# Engineering an antibody Fv against a YggU family protein

The target was a YggU family protein from Candidatus Woesearchaeota.

Target sequence: MDAGKLSQEKQIRIIVKPNAKETKIIGIDEARNALRVDVAAPADKDKANKEVIKFFSRLLKKRVGIAHGLRSKEKILRVMD

Starting Fv, numbered sequentially along each chain: VH: QVQLQESGAEVMKPGASVKISCKATGYTFTSHSMEWVKQRPGHGLEWIGEIDPKKGTAYYNEKFKGKATFTADTSSNTAYMQLSSLTSEDSAVYYCAREGRGFAYWGQGTTLTVSS VL: DIELTQSPATLSVTPGDSVSLSCRASQSILDYLHWYQQKSHESPRLLIKYAKELASGIPSRFSGSGSGTDFTLSINSVETEDFGMYFCQQALESPLTFGGGTKLEIK

Computed backbone of the complex, before any changes:
Amino acid sequence: MDAGKLSQEKQIRIIVKPNAKETKIIGIDEARNALRVDVAAPADKDKANKEVIKFFSRLLKKRVGIAHGLRSKEKILRVMD
Amino acid sequence: QVQLQESGAEVMKPGASVKISCKATGYTFTSHSMEWVKQRPGHGLEWIGEIDPKKGTAYYNEKFKGKATFTADTSSNTAYMQLSSLTSEDSAVYYCAREGRGFAYWGQGTTLTVSS
Amino acid sequence: DIELTQSPATLSVTPGDSVSLSCRASQSILDYLHWYQQKSHESPRLLIKYAKELASGIPSRFSGSGSGTDFTLSINSVETEDFGMYFCQQALESPLTFGGGTKLEIK
Repeated sequence: MDAGKLSQEKQIRIIVKPNAKETKIIGIDEARNALRVDVAAPADKDKANKEVIKFFSRLLKKRVGIAHGLRSKEKILRVMD
Repeated sequence: QVQLQESGAEVMKPGASVKISCKATGYTFTSHSMEWVKQRPGHGLEWIGEIDPKKGTAYYNEKFKGKATFTADTSSNTAYMQLSSLTSEDSAVYYCAREGRGFAYWGQGTTLTVSS
Repeated sequence: DIELTQSPATLSVTPGDSVSLSCRASQSILDYLHWYQQKSHESPRLLIKYAKELASGIPSRFSGSGSGTDFTLSINSVETEDFGMYFCQQALESPLTFGGGTKLEIK
């Protein structure tokens, strides 16, 4: 996935798999138009969400928040900038 | 110069629906999400939700699902919020605001009065 | 939902005083906090973004500090134009939420 194209989006749909060894984008779910993402954090809502925010903020070089799906594996990220 | 111009004040009866508009000028309308905020007299601010005008996708505060519906018209650079099944609890000032590292640009506010 | 608690509810001061307004989040929001000013019959005005970055066009007598759950807006030498309502807002996760506000009024 091209980080430059992602950073132009205002919202990004992701599907999270927690308890991974490292945080990374592992593929695309084309049916849902979502990125599959391994997350190196427990399934705990706060920990997984903060890891996602940290990872995508670095990747996109922009502020990232959670727009929807706070307690769900399917989340909508808000890209701010 | 970025400006958000909202439609004028509305006085409505319970059970009706209203559509508030927010016309954007001074920037590329599709480049930023549009936010909607409610402020009741003497109360604070409540975020209603947001719309991506490029894609037409909207996300709502759970409190306002079924109450508010967002649309955007890219040919007129105008965002809309429809409020349905109005009650006195919907009486408030409604703002549109543009997202981007905080809400730096706000409409002037639309006062809605719902009275029986 | 992340709750923001602002204190005090009202601050009565004389122009020239320096003041601090508090905003406390119910859980950590990192530095994802914005401050707004709202004068009577006006729309909110963005003052501080991300806890401590001054928004465009805002006088340097305004400053913000804090991270995590405890945040402060400071006004050094209050001017007559500063009286009004001040709201904090978290931007970390939806629903976006605002504090209940602090009214800054002339003594």

All structures here were modeled, and the effects on binding are estimates that no experiment has tested.

## The heavy-chain loops and light position 93

The first variant combined heavy S31D with light E93Y. Heavy Ser31 had only grazed target Lys10, while light Glu93 had rested against target Leu70. Predicted binding was improved, and the variant became the baseline, the design on which further mutations were made. Heavy Asp31 remained marginal, but light Tyr93 lay against both Ile66 and Leu70 of the target. Heavy Glu35 gained a salt bridge to target Arg78, and light Ser94 lost hydrogen bonds. An aromatic ring probably suited this hydrophobic patch better than a carboxylate, although neither mutation was tested alone.

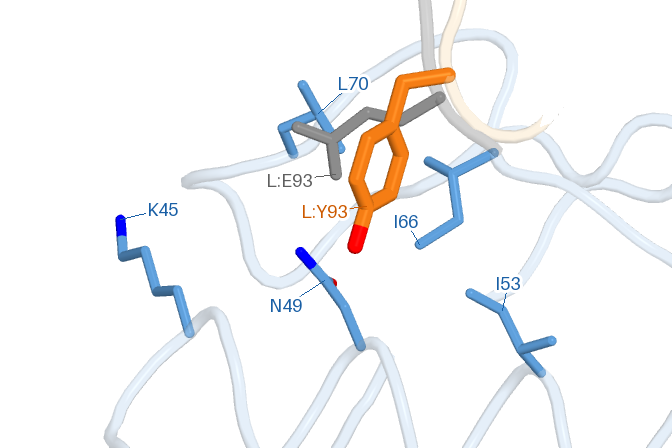
Light E93Y near target Asn49, Ile53, Ile66 and Leu70, with the old side chain gray, the new one orange and target residues blue. Only one of the repeated predictions is pictured each time, with dashes for its possible hydrogen bonds; the discussion ignores those that don't recur across predictions.

Heavy S33P and E99D came next. Heavy Ser33 had brushed target Lys10, and heavy Glu99 had contacted target Met80 while forming a salt bridge with Arg78. The calculation strongly disfavored the pair, and the baseline stood. Heavy Pro33 sat against target Lys10, and the shorter heavy Asp99 kept the salt bridge but no longer reached target Met80. Lost packing or a backbone constrained by proline may have been responsible.

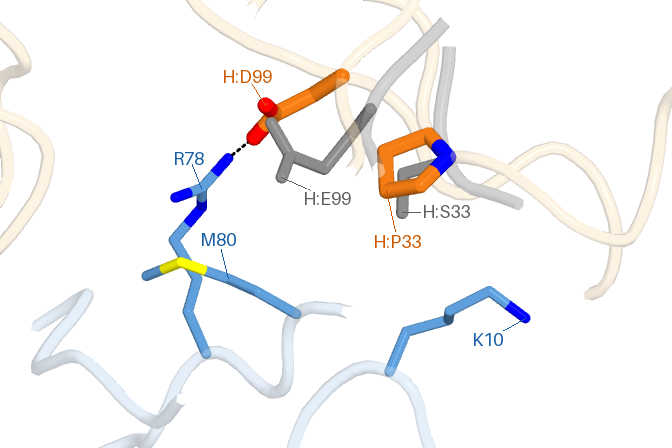
Heavy S33P and E99D with target Lys10, Arg78 and Met80.

Heavy D52P replaced an aspartate that had lain against target Lys10 and paired with its charge. Predicted binding was essentially unchanged, and the mutation was not adopted. The proline only skimmed target Lys10 and Gln11. Salt bridges from heavy Glu35 and Lys55 also disappeared, while heavy Asp31 and light Ser94 gained hydrogen bonds and light Tyr93 reached target Asn49. The aspartate's salt bridge thus appeared dispensable, perhaps because other contacts compensated.

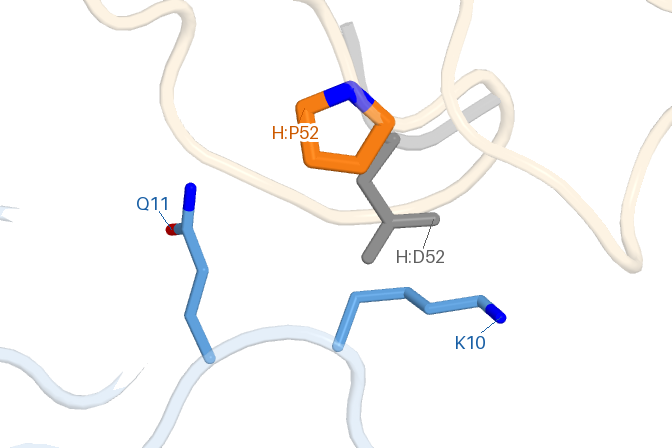
Heavy D52P beside target Lys10 and Gln11.

## The light-chain tyrosines and CDR-H2

Light Y32Q, Y50Q and Y93L were introduced together. Light Tyr32 had covered target Arg63, Val64 and Met80 and hydrogen-bonded to the Val64 backbone. Light Tyr50 had leaned on target Arg63, and light Tyr93 on target Ile66 and Leu70. The combination was predicted to be severely damaging and was discarded. The variant could not be placed reliably on the target. One or more of the rings probably supplied a broad packing surface that the replacements lacked.

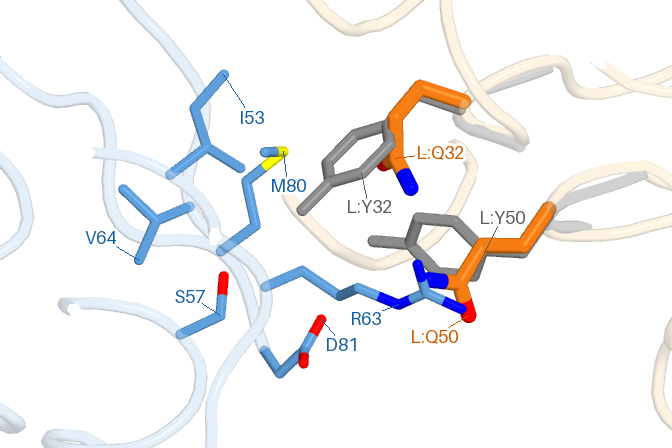
Light Y32Q and Y50Q, laid onto the baseline pose, near target Arg63, Val64, Met80 and Asp81.

Heavy D52P was then combined with heavy A58T and F103D. Heavy Asp52 had paired with target Lys10, whereas heavy Ala58 and Phe103 had made no consistent contact. The calculation favored this variant, and all three mutations entered the baseline. Heavy Pro52 and Thr58 lightly touched target Gln11 and His68, respectively, and heavy Asp103 stayed out of contact. Heavy Thr57 gained packing against target Ile76 and a backbone hydrogen bond to Gln11, and the light Ser28 backbone bonded to target Lys50. Heavy Arg101 moved away from the like charge of target Arg63, though it lost packing on Asp81, and heavy Glu35 lost its salt bridge. Since D52P alone had been neutral, the gain probably required at least one of its partners, acting through a shift in the loops.

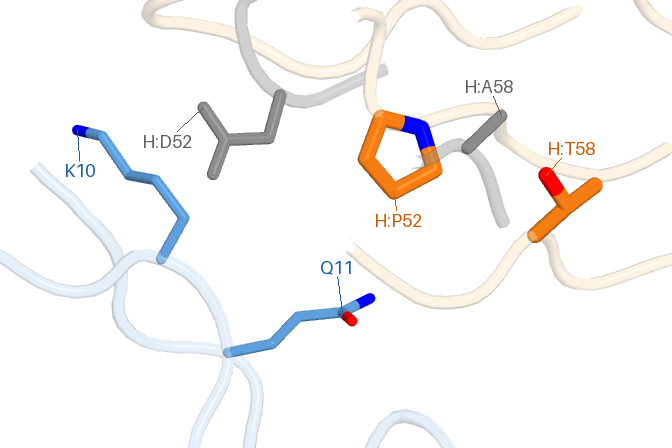
Heavy D52P and A58T with target Lys10 and Gln11.

The next variant carried heavy G56D and R101K with light Y32A. Heavy Gly56 and Arg101 had been in glancing contact with target Gln11 and Asp81, respectively, while light Tyr32 had engaged target Arg63, Val64 and Met80. Predicted binding was greatly reduced, so the baseline was retained. Light Ala32 made no lasting contact, and heavy Lys101 remained peripheral. Heavy Asp56 met target Gln11 but brought its negative charge close to target Glu9. Both the missing ring and this repulsion were plausible causes.

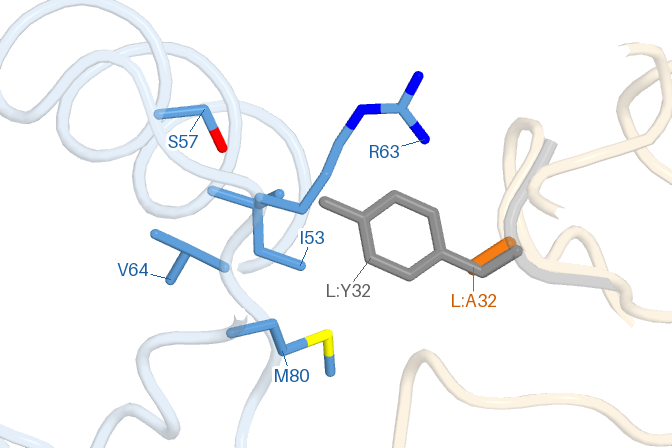
Light Y32A facing target Arg63, Val64 and Met80.

Heavy E50A was paired with light L30Y. Heavy Glu50 had formed a salt bridge with target Arg78, and light Leu30 had lain along target Lys50. These mutations were expected to hurt considerably and were not kept. Light Tyr30 still contacted target Lys50, but the hydrogen bonds from light Ser28 and Tyr93 to that lysine were lost. Heavy Ala50 fell out of contact. Removing a countercharge for target Arg78 was a likely cost, although the bulkier tyrosine may also have disturbed its neighbors.

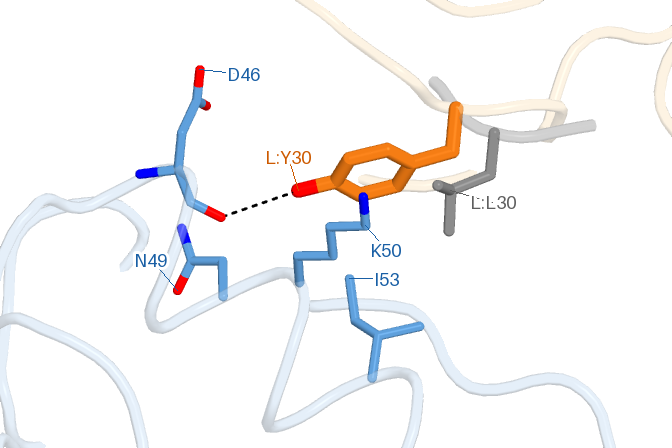
Light L30Y near target Asp46, Asn49, Lys50 and Ile53.

## CDR-L3 and its neighbors

Light A91K changed an alanine that had just reached target Arg78 and Met80. The mutation was predicted to be advantageous and joined the baseline. The lysine itself touched the same residues only faintly. Elsewhere, light Leu96 settled against target Arg78, heavy Tyr59 met target Ala67, and the heavy Asp31 backbone bonded to target Lys10. The lysine's own contacts did not explain the gain, which may have come from a small adjustment of the whole interface.

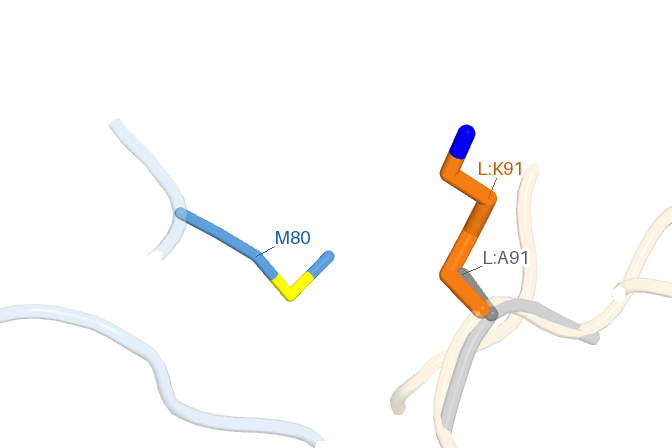
Light A91K beside target Met80.

Light Y50R and L92P followed. Light Tyr50 had rested on target Arg63 and Met80. Light Leu92 had contacted target Ile53 and shared a main-chain hydrogen bond with Ile66. Predicted binding was sharply reduced, and the variant was dropped. No dependable model of the complex emerged, but chemistry suggested two causes: proline restricts the backbone and lacks an amide hydrogen, and the new arginine could have repelled target Arg63.

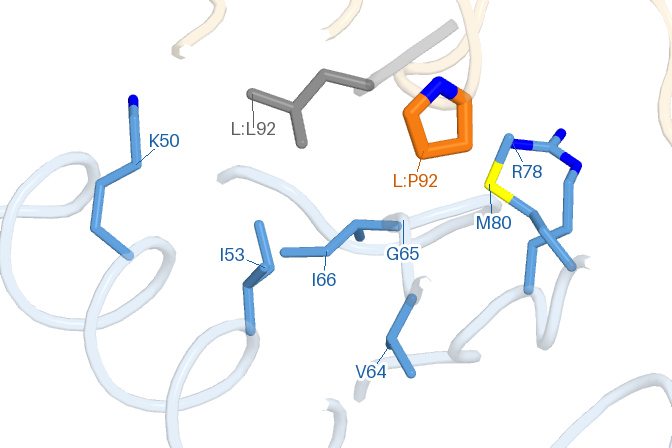
Light L92P, superimposed on the baseline pose, near target Ile53, Val64, Gly65 and Ile66.

Another variant combined light Y32D, K91M and L96E. Light Tyr32 had occupied the patch around target Val64, light Lys91 had grazed target Arg78 and Met80, and light Leu96 had pressed against target Arg78. The set was heavily disfavored by the calculation and left the baseline unaltered. Its binding geometry was uncertain. Acidic residues might seem suited to the nearby target arginines, but here charge apparently could not make up for lost packing.

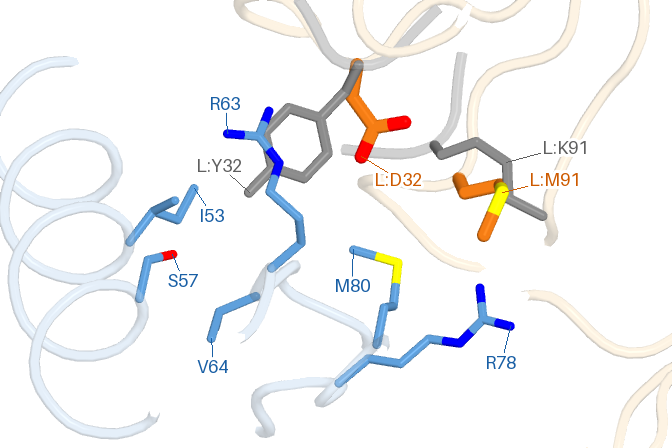
Light Y32D and K91M with target Arg63, Val64, Arg78 and Met80.

Heavy Y59Q and light Y32E altered a tyrosine in each chain. The heavy-chain ring had lain against target Ala67 and His68, and the light-chain ring against target Arg63, Val64 and Met80. The pair was predicted to be highly damaging and was set aside. With no trustworthy placement, new contacts could not be assigned. Flexible polar side chains were probably poor substitutes for one or both rings.

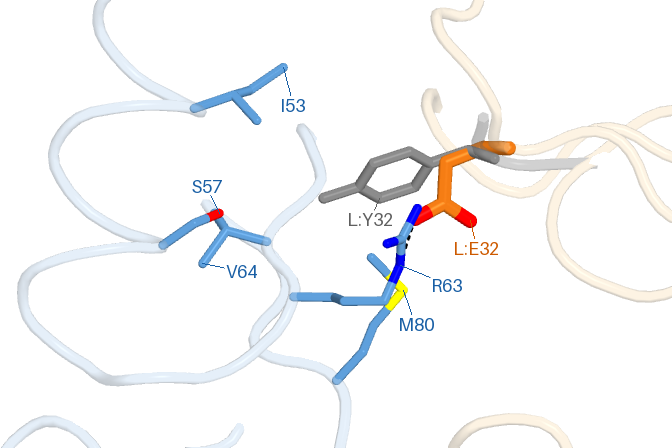
Light Y32E near target Arg63, Val64 and Met80.

Heavy T58A was tested with light L30D and L96F. Heavy Thr58 had skimmed target His68, while light Leu30 and Leu96 had contacted target Lys50 and Arg78, respectively. Predicted binding was reduced, and the baseline stayed. Light Asp30 added a salt bridge to target Lys50, light Phe96 kept the contact with target Arg78, and heavy Glu35 and Tyr59 gained polar contacts to that arginine. However, heavy Ala58 disengaged, heavy Thr57 and Tyr59 lost packing on target Ile76 and His68, and light Tyr93 lost its hydrogen bond to target Lys50. These losses may have outweighed the new salt bridges.

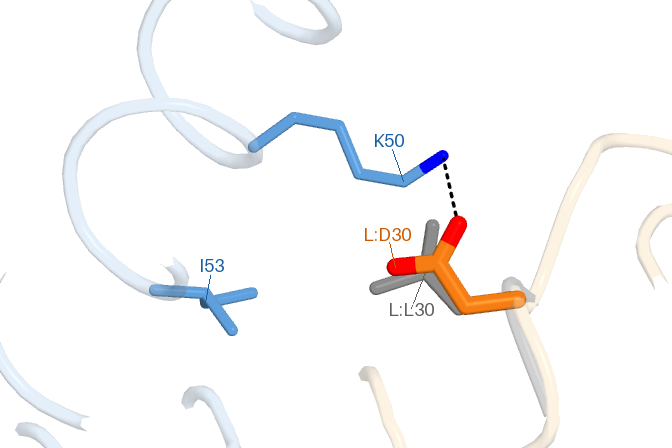
Light L30D beside target Lys50 and Ile53.

Light L92R, made alone, replaced the leucine that had touched target Ile53 and bonded to the Ile66 backbone. It was expected to hurt badly and was rejected. The modeling gave no reliable bound arrangement. A long, positive side chain was probably ill suited to a site beside the target's hydrophobic Ile53 and positive Lys50.

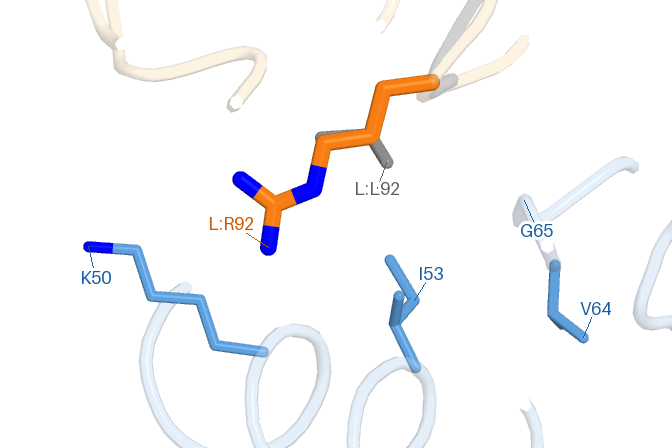
Light L92R with target Lys50, Ile53, Val64 and Gly65.

Light L92I was combined with light S28G and heavy E99Y. Light Leu92 had engaged target Ile53 and Ile66, the light Ser28 backbone had bonded to target Lys50, and heavy Glu99 had brushed target Met80 and Asp81. The calculation disfavored the variant, which was not carried forward. Light Ile92 preserved the leucine's interactions and also reached target Lys50, and light Gly28 kept the backbone bond. Heavy Tyr99 found no stable contact, heavy Lys55 lost its salt bridge to target Glu9, and light Leu96 left target Arg78. Isoleucine appeared to fit locally, so the cost may have arisen elsewhere, though the mutations were not separated.

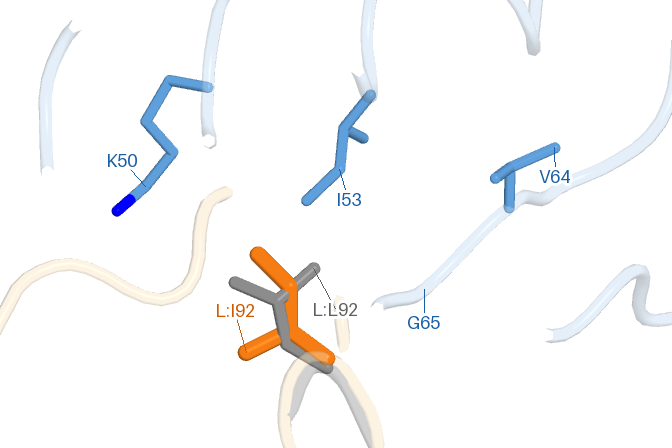
Light L92I near target Lys50, Ile53, Val64 and Gly65.

## CDR-L1 and its partner loops

Heavy K55S accompanied light Y32D. Heavy Lys55 had paired with target Glu9, and light Tyr32 had covered target Arg63, Val64 and Met80. Predicted binding was much reduced, and neither mutation was retained. Heavy Ser55 was out of contact, light Asp32 only grazed target Met80, and heavy Thr57 and Tyr59 also lost interactions. Giving up both a salt bridge and the ring probably loosened the hold of both chains.

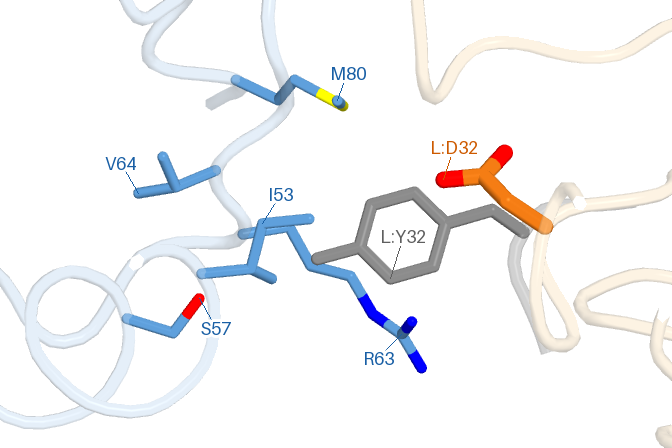
Light Y32D facing target Arg63, Val64 and Met80.

Light Y32F was paired with light K91L. Besides its ring contacts, light Tyr32 had hydrogen-bonded to the backbone of target Val64, while light Lys91 had lightly touched target Arg78 and Met80. The calculation strongly disfavored the pair, and the baseline held. The complex could not be modeled with confidence. Because phenylalanine lacks only the hydroxyl, the result suggested a role for that hydrogen bond, but replacing the lysine could also have been responsible.

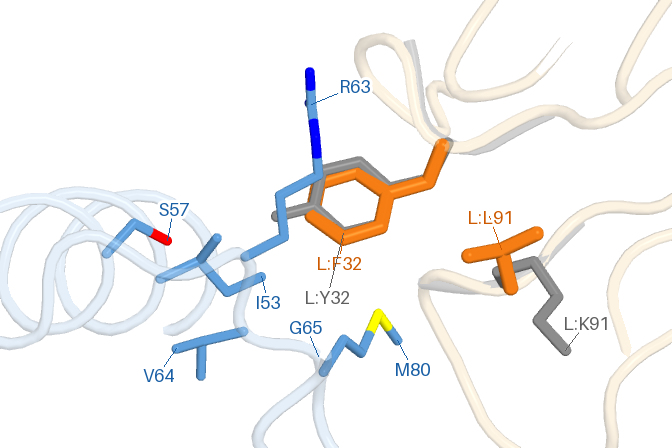
Light Y32F and K91L with target Arg63, Val64, Gly65 and Met80.

## The whole interface

The best design was the baseline established by light A91K. It carried heavy S31D, D52P, A58T and F103D together with light A91K and E93Y. Its predicted binding was greatly improved over the start, and its interface was modeled with confidence.

Final sequence: VH: QVQLQESGAEVMKPGASVKISCKATGYTFTDHSMEWVKQRPGHGLEWIGEIPPKKGTTYYNEKFKGKATFTADTSSNTAYMQLSSLTSEDSAVYYCAREGRGDAYWGQGTTLTVSS VL: DIELTQSPATLSVTPGDSVSLSCRASQSILDYLHWYQQKSHESPRLLIKYAKELASGIPSRFSGSGSGTDFTLSINSVETEDFGMYFCQQKLYSPLTFGGGTKLEIK

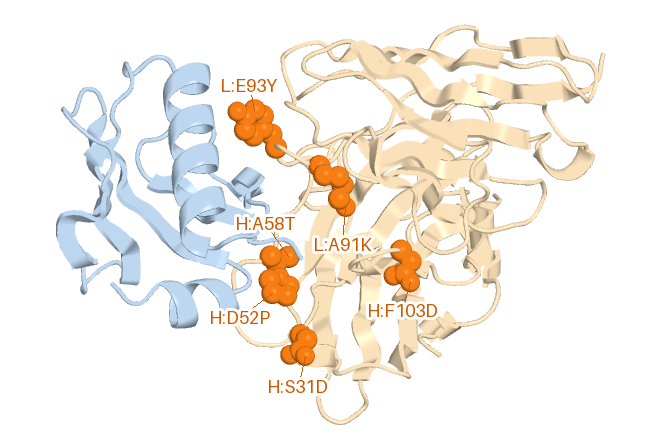
The final complex, with the target pale blue, the binder pale orange and the side chains that differ from the start as orange spheres.

The predictions favored a light chain that combined packing with hydrogen bonds to the backbone of target Val64 and Ile66. Tyrosine was preferred at light 32: every variant that replaced it fared far worse, although each also carried other mutations. Light 92 suited leucine, with a hydrophobic side chain for target Ile53 and a backbone that, like that of light Ser94, paired with target Ile66. The favored design also had tyrosines at light 50 and 93 and leucines at light 30 and 96. Lysine at light 91 was the only predicted gain traced to a single mutation.

Around this center, the models favored complementary charges: heavy Glu50 for target Arg78, heavy Lys55 for target Glu9, and light Asp31 and Glu53 for target Arg63. Heavy Thr57 and Tyr59 covered the surface around target His68, while heavy 52 did not need its charge. The predictions argued against arginine at light 92 and, less directly, against proline there, against placing like charges near target Glu9 or Arg63, and against trading well-packed aromatic or aliphatic side chains for small or polar ones, even when a new salt bridge was on offer.